# Point mutations in a minibinder against haloacid dehalogenase

The target was haloacid dehalogenase: MTSLSPGSADALLFDLGRVVLDIDFSKAIACWAGHAGCKPEAIVARYVRDSEAYRLHEVGKISDEEYFASLRASLGIGISDAQFLEGWNAIFAGEMPDVAELLPRAAKQMPLYAFSNTNQPHVDHFSKEYADLLGHFRELYLSSSIGLRKPDAAAFDHVVAAIGVPARRIVFFDDLAENVEGARARGLTAVHVTSPRDVGDALEALGI

The starting binder was: ETKEERRKELLEAFEKVIEDKLKYLEKSVKEFVEKIVEAVKEGKSIDEVANLIRYYMSRVKMQIRFIAEIFSLYANALEE

All structures and binding effects described here were predicted by computation, and none was measured.

## p.Lys21Trp

Lys21, in the binder's first helix, hydrogen-bonded to the backbone of target Val44, Ala45 and Tyr47. Tryptophan there gave a predicted loss of binding, so the starting sequence remained the working design. The mutant could not be placed reliably on the target, which left the cause uncertain, but a rigid indole probably could not reach several carbonyls as the lysine amine had.

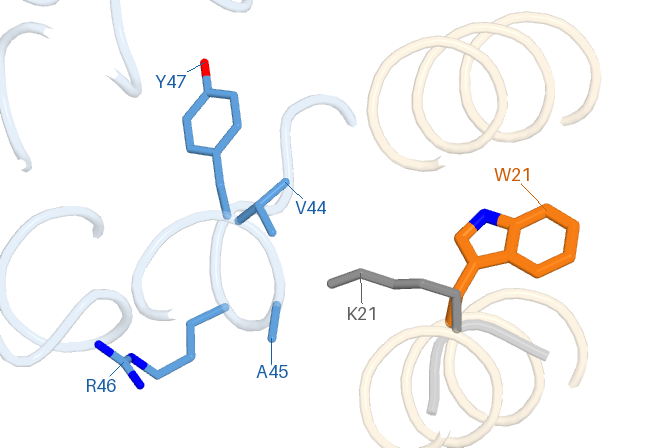
Binder p.Lys21Trp, with the old side chain in gray, the new one in orange and target Val44, Ala45, Arg46 and Tyr47 in blue. Only one of the repeated predictions is pictured each time, with dashes for its possible hydrogen bonds; the text follows the consensus of the predictions, so the two can differ.

## p.Leu73Phe

Leu73, late in the binder's second helix, rested against target Ser26. Phenylalanine was predicted to improve binding and entered the working design. Its ring lay against target Ile29, Pro40, Glu41 and Val44, apparently reaching a largely nonpolar patch that leucine had missed. Target Val44 also gained a contact with binder Val17 and lost its hydrogen bond to binder Lys21.

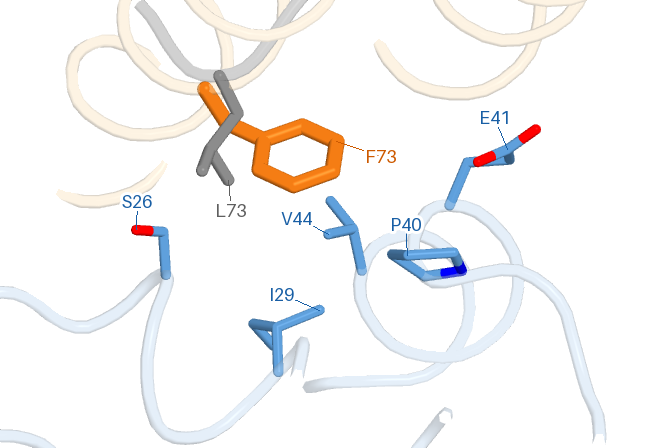
Binder p.Leu73Phe with target Ser26, Ile29, Pro40, Glu41 and Val44.

## p.Arg6Glu

In the first helix, binder Arg6 formed a salt bridge with target Glu41 while sitting near the like charge of target Lys39. Predicted binding was reduced by the charge reversal, and arginine stayed. Glu6 made no lasting target contact, and although binder Leu10 now touched Glu41, binder Val17 left target Val44. The salt bridge was probably worth more than relief from the repulsion.

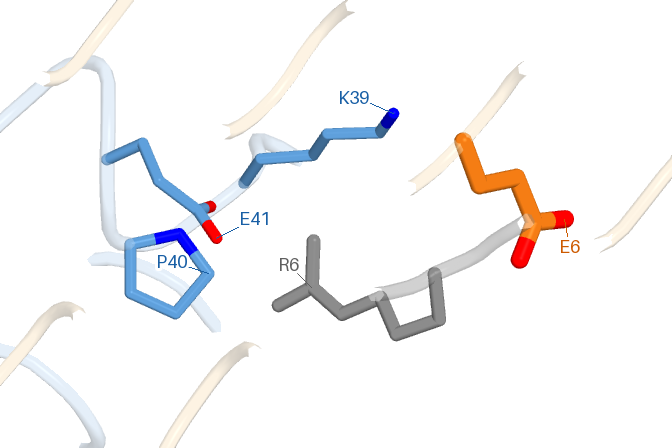
Binder p.Arg6Glu with target Lys39, Pro40 and Glu41.

## p.Gln63Ser

Gln63, in the binder's second helix, lay against target Asp50 and hydrogen-bonded to it. Shortening it to serine brought a large predicted loss, and the mutation was dropped. No dependable bound structure emerged, so I can only suggest that serine was too short to fill this space or reach the carboxylate.

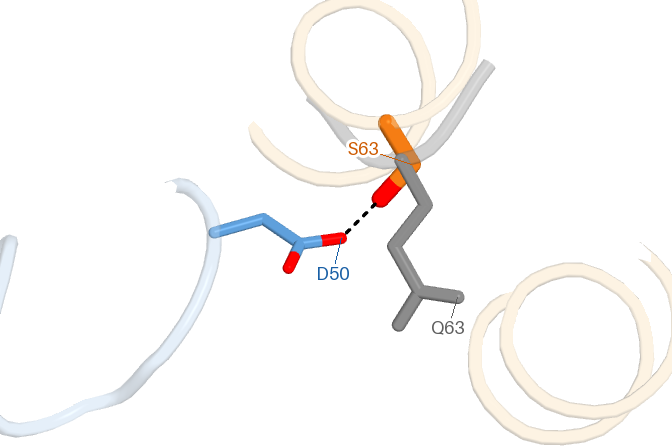
Binder p.Gln63Ser with target Asp50.

## p.Val17Thr

Binder Val17 touched target Val44 and Ala45 from the first helix. Threonine produced a predicted gain and was carried forward. It kept only the Ala45 contact, so the contacts did not explain the improvement. A hydroxyl on a side chain of similar shape may have suited a partly exposed site.

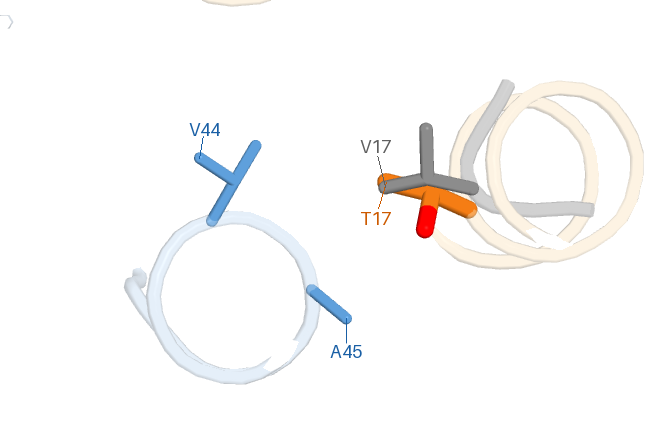
Binder p.Val17Thr with target Val44 and Ala45.

## p.Lys61Thr

Lys61, in the binder's second helix, only grazed target Glu178 and Glu181. With threonine, predicted binding was improved, and this mutant became the working design. Thr61 settled against Glu178, binder Asn51 gained a hydrogen bond to the backbone of target Ala153, and binder Arg54 met target Pro151 and Glu181. Binder Gln63 lost its packing against target Asp50, and binder Arg65 its salt bridge to Glu178. The shorter side chain may have let this stretch of helix sit more snugly.

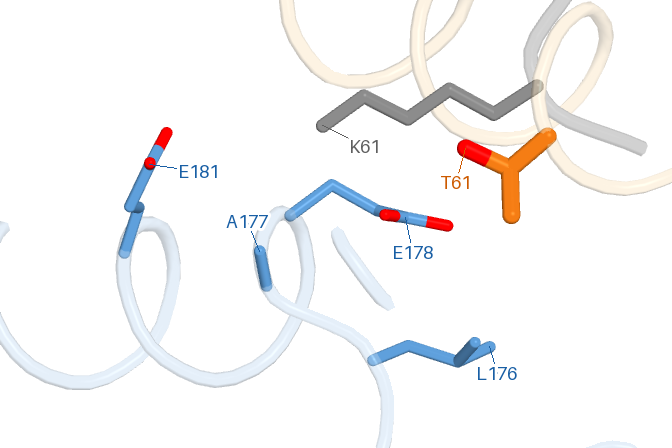
Binder p.Lys61Thr with target Leu176, Ala177, Glu178 and Glu181.

## p.Arg54His

Binder Arg54, in the second helix, now lay along target Pro151 and Glu181. Histidine was predicted to impair binding and was not kept. It held no stable target contact, binder Asn51 lost its bond to target Ala153, and binder Met57 left target Ala177 and Glu178. New packing by binder Ala13, Tyr55 and Gln63 did not compensate. Arginine's reach probably helped secure this end of the interface.

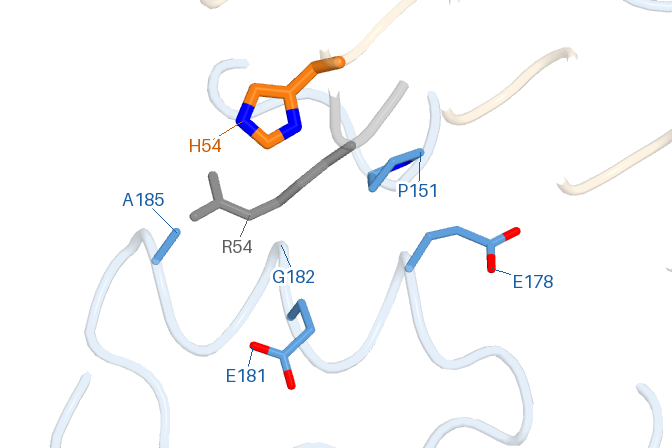
Binder p.Arg54His with target Pro151, Glu178 and Glu181.

## p.Tyr55Trp

The neighboring binder residue, Tyr55, brushed target Arg55, Arg149 and Pro151. Tryptophan left predicted binding essentially unchanged, so tyrosine remained. The indole packed against target Arg149 and Asp152, and binder Phe32 reached target Arg55. Binder Arg59, however, came near target Arg149, and that repulsion may have offset the extra packing.

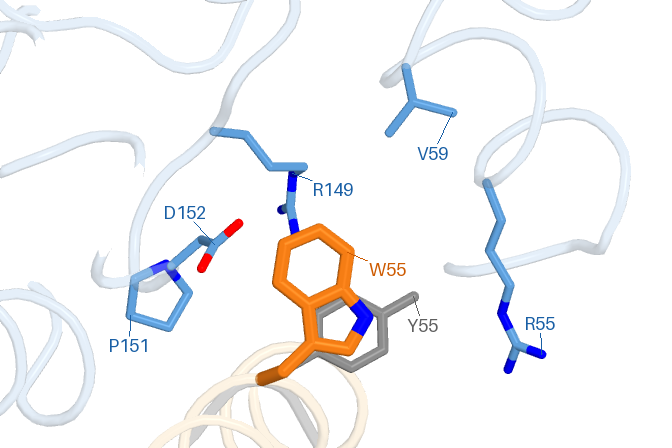
Binder p.Tyr55Trp with target Arg55, Arg149, Pro151 and Asp152.

## p.Met62Tyr

Met62, midway along the binder's second helix, nestled against target Arg49, Asp50 and Tyr54. Tyrosine gave neither a clear predicted gain nor a loss and was not adopted. It retained the Arg49 and Tyr54 contacts and hydrogen-bonded to target Glu58, while Asp50 lost both this residue's packing and its bond to binder Gln63. The exchange looked roughly even.

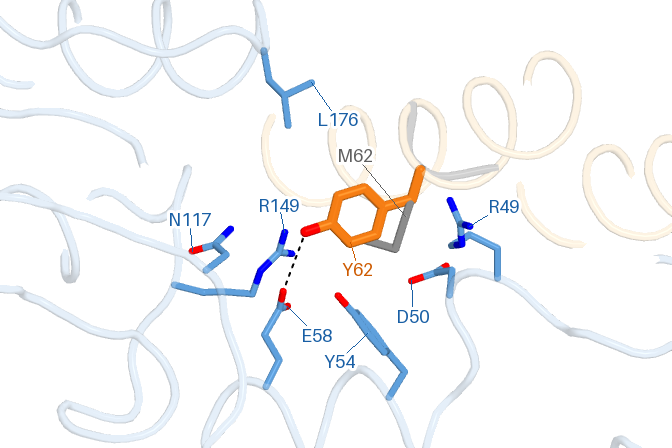
Binder p.Met62Tyr with target Arg49, Asp50, Tyr54 and Glu58.

## p.Arg59Asp

From the second helix, binder Arg59 made a salt bridge with target Asp50 and lay against both it and the positively charged target Arg55. A predicted loss followed the change to aspartate, which was set aside. Asp59 paired with Arg55 and touched target Ser51, and binder Tyr55 also engaged Arg55. However, binder Asn51 lost target Ala153, and binder Ser58 lost target Arg149 and Pro151. Switching salt-bridge partners seemingly unsettled the adjoining helix.

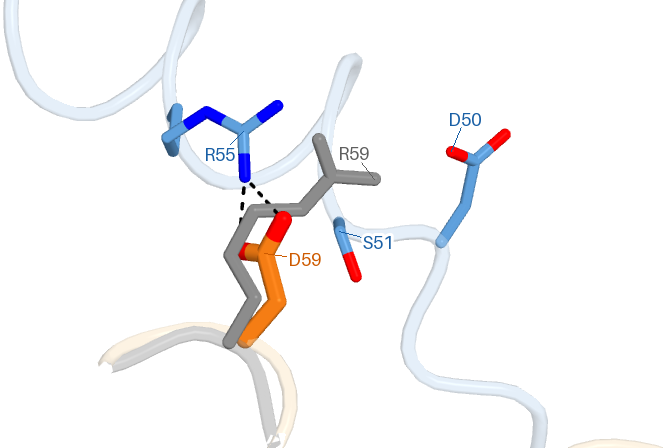
Binder p.Arg59Asp with target Asp50, Ser51 and Arg55.

## p.Glu1Gln

Glu1, in the binder's N-terminal loop, formed a salt bridge with target Lys39. Predicted binding was about the same with glutamine, and the working design stood. Gln1 had no persistent target contact. An ion pair at a mobile chain end likely contributed little, especially as binder Glu9 also paired with Lys39.

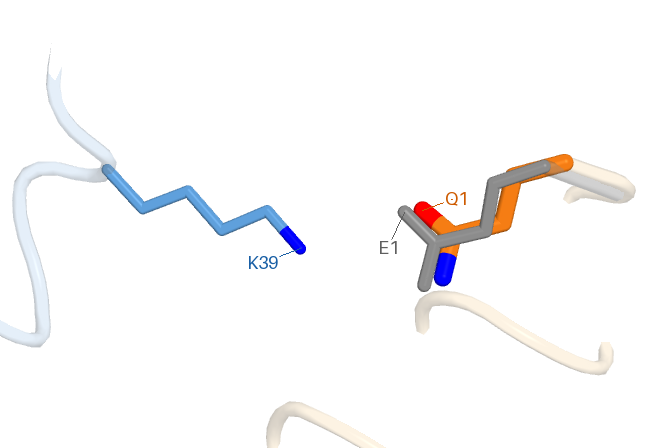
Binder p.Glu1Gln with target Lys39.

## p.Tyr24Asp

Tyr24, in the binder's first helix, leaned on target Val48 and hydrogen-bonded to the backbone of target Asp50. Aspartate made little difference to predicted binding and was not retained. Both interactions disappeared, while binder Glu9 gained packing against target Lys39. The contacts did not readily explain this tolerance.

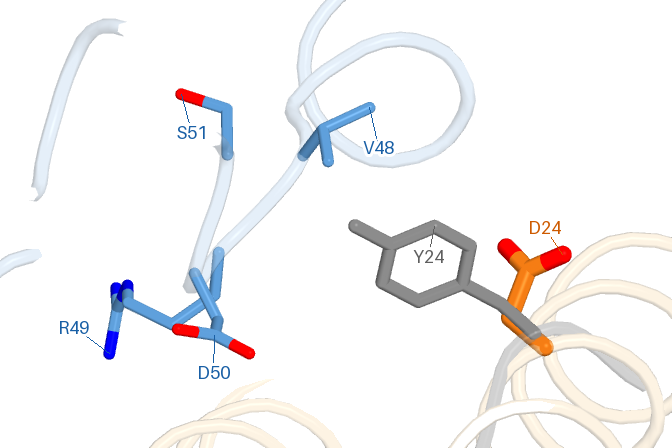
Binder p.Tyr24Asp with target Val48, Arg49, Asp50 and Ser51.

## p.Met62Gly

This mutation removed the binder side chain lying against target Arg49, Asp50 and Tyr54. It was predicted to impair binding, so methionine stayed. Gly62 scarcely reached Arg49, binder Gln63 lost its bond to Asp50, and binder Ser58 switched its hydrogen bond from target Arg149 to target Arg55. Since tyrosine had been tolerated, lost bulk was a likely cause, perhaps compounded by glycine's poor helix propensity.

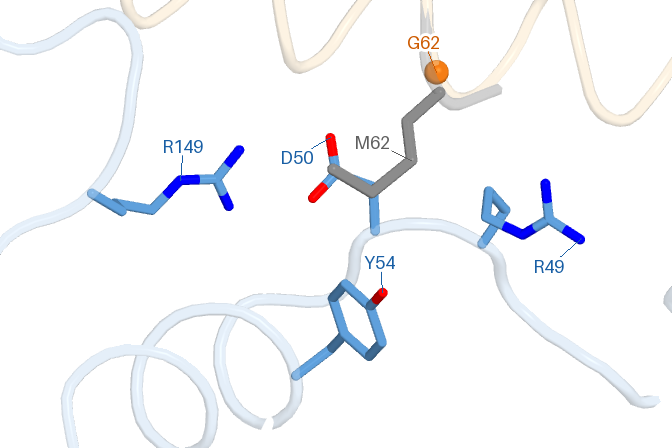
Binder p.Met62Gly with target Arg49, Asp50, Tyr54 and Arg149.

## p.Met62Arg

Binder Met62, still against target Arg49, Asp50 and Tyr54, was next changed to arginine. Predicted binding was effectively unchanged, and methionine was again retained. Arg62 preserved that packing and formed salt bridges with target Asp50 and Glu58. These were perhaps balanced by its closeness to target Arg149 and by contacts lost at binder Thr17 and Gln63. Size seemed to matter more here than charge.

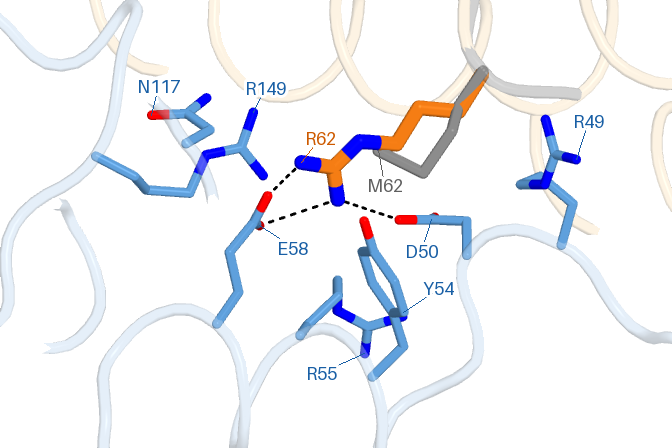
Binder p.Met62Arg with target Arg49, Asp50, Tyr54, Glu58 and Arg149.

## p.Arg65Ala

Arg65, in the binder's second helix, formed a salt bridge with target Asp175 while pressing against target Arg18. Truncation to alanine had no appreciable predicted effect and was not carried forward. Ala65 made no consistent target contact, suggesting that the attraction and repulsion had roughly cancelled.

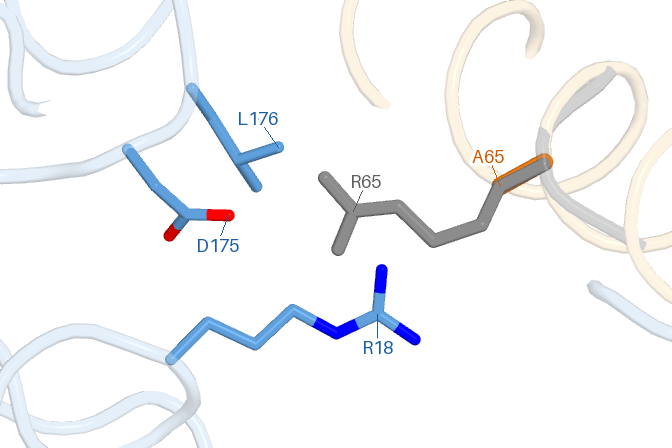
Binder p.Arg65Ala with target Arg18, Asp175 and Leu176.

## p.Arg54Val

Here valine replaced binder Arg54, which spanned target Pro151 and Glu181. The result was a predicted loss, and the working design kept arginine. Val54 reached only Pro151, while binder Asn51 lost its bond to target Ala153 and binder Met57 left target Ala177. As with histidine, a shorter side chain apparently could not support the surrounding contacts.

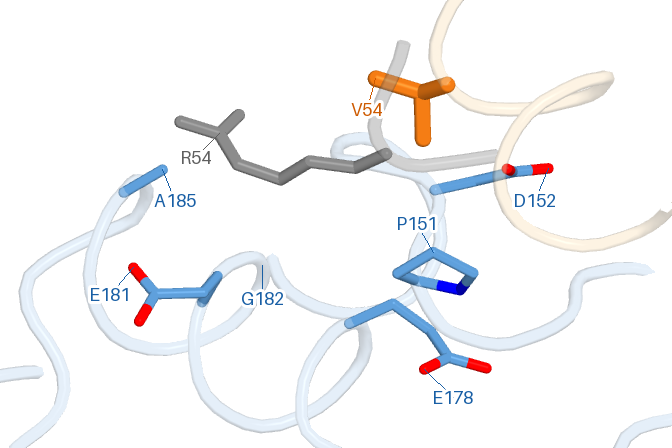
Binder p.Arg54Val with target Pro151, Asp152, Glu178 and Glu181.

## The design with p.Val17Thr, p.Lys61Thr and p.Leu73Phe

The best design combined these three mutations, with a confidently modelled interface and a large predicted gain over the start.

Its sequence was: ETKEERRKELLEAFEKTIEDKLKYLEKSVKEFVEKIVEAVKEGKSIDEVANLIRYYMSRVTMQIRFIAEIFSFYANALEE

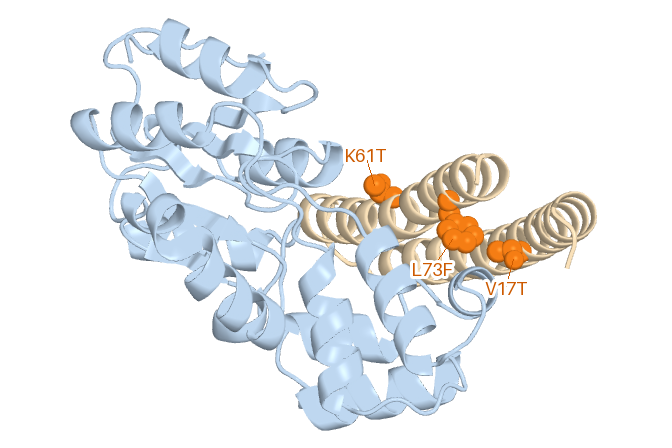
The final complex, with the target in pale blue, the binder in pale orange and side chains that differ from the start as orange spheres.

The predictions favored an interface carried mainly by the binder's second helix. They preferred an aromatic ring at 73 for the patch around target Pro40 and Val44, a compact threonine at 61 beside target Glu178, and a long arginine at 54 across target Pro151 and Glu181. Around target Asp50, they favored binder Arg59, Gln63 and a sizeable residue at 62, where methionine, tyrosine and arginine served about equally. Binder Phe66, Glu69 and Ile70 also contacted the target but were never varied.

On the binder's first helix, the predictions favored Lys21 for the target backbone, Arg6 for target Glu41, and threonine over valine at 17. Binder positions 1, 24, 55 and 65 each tolerated the one substitution tried. The changes to avoid, on predicted binding, were acidic replacements at 6 or 59, tryptophan at 21, and shorter side chains at 54, 62 and especially 63.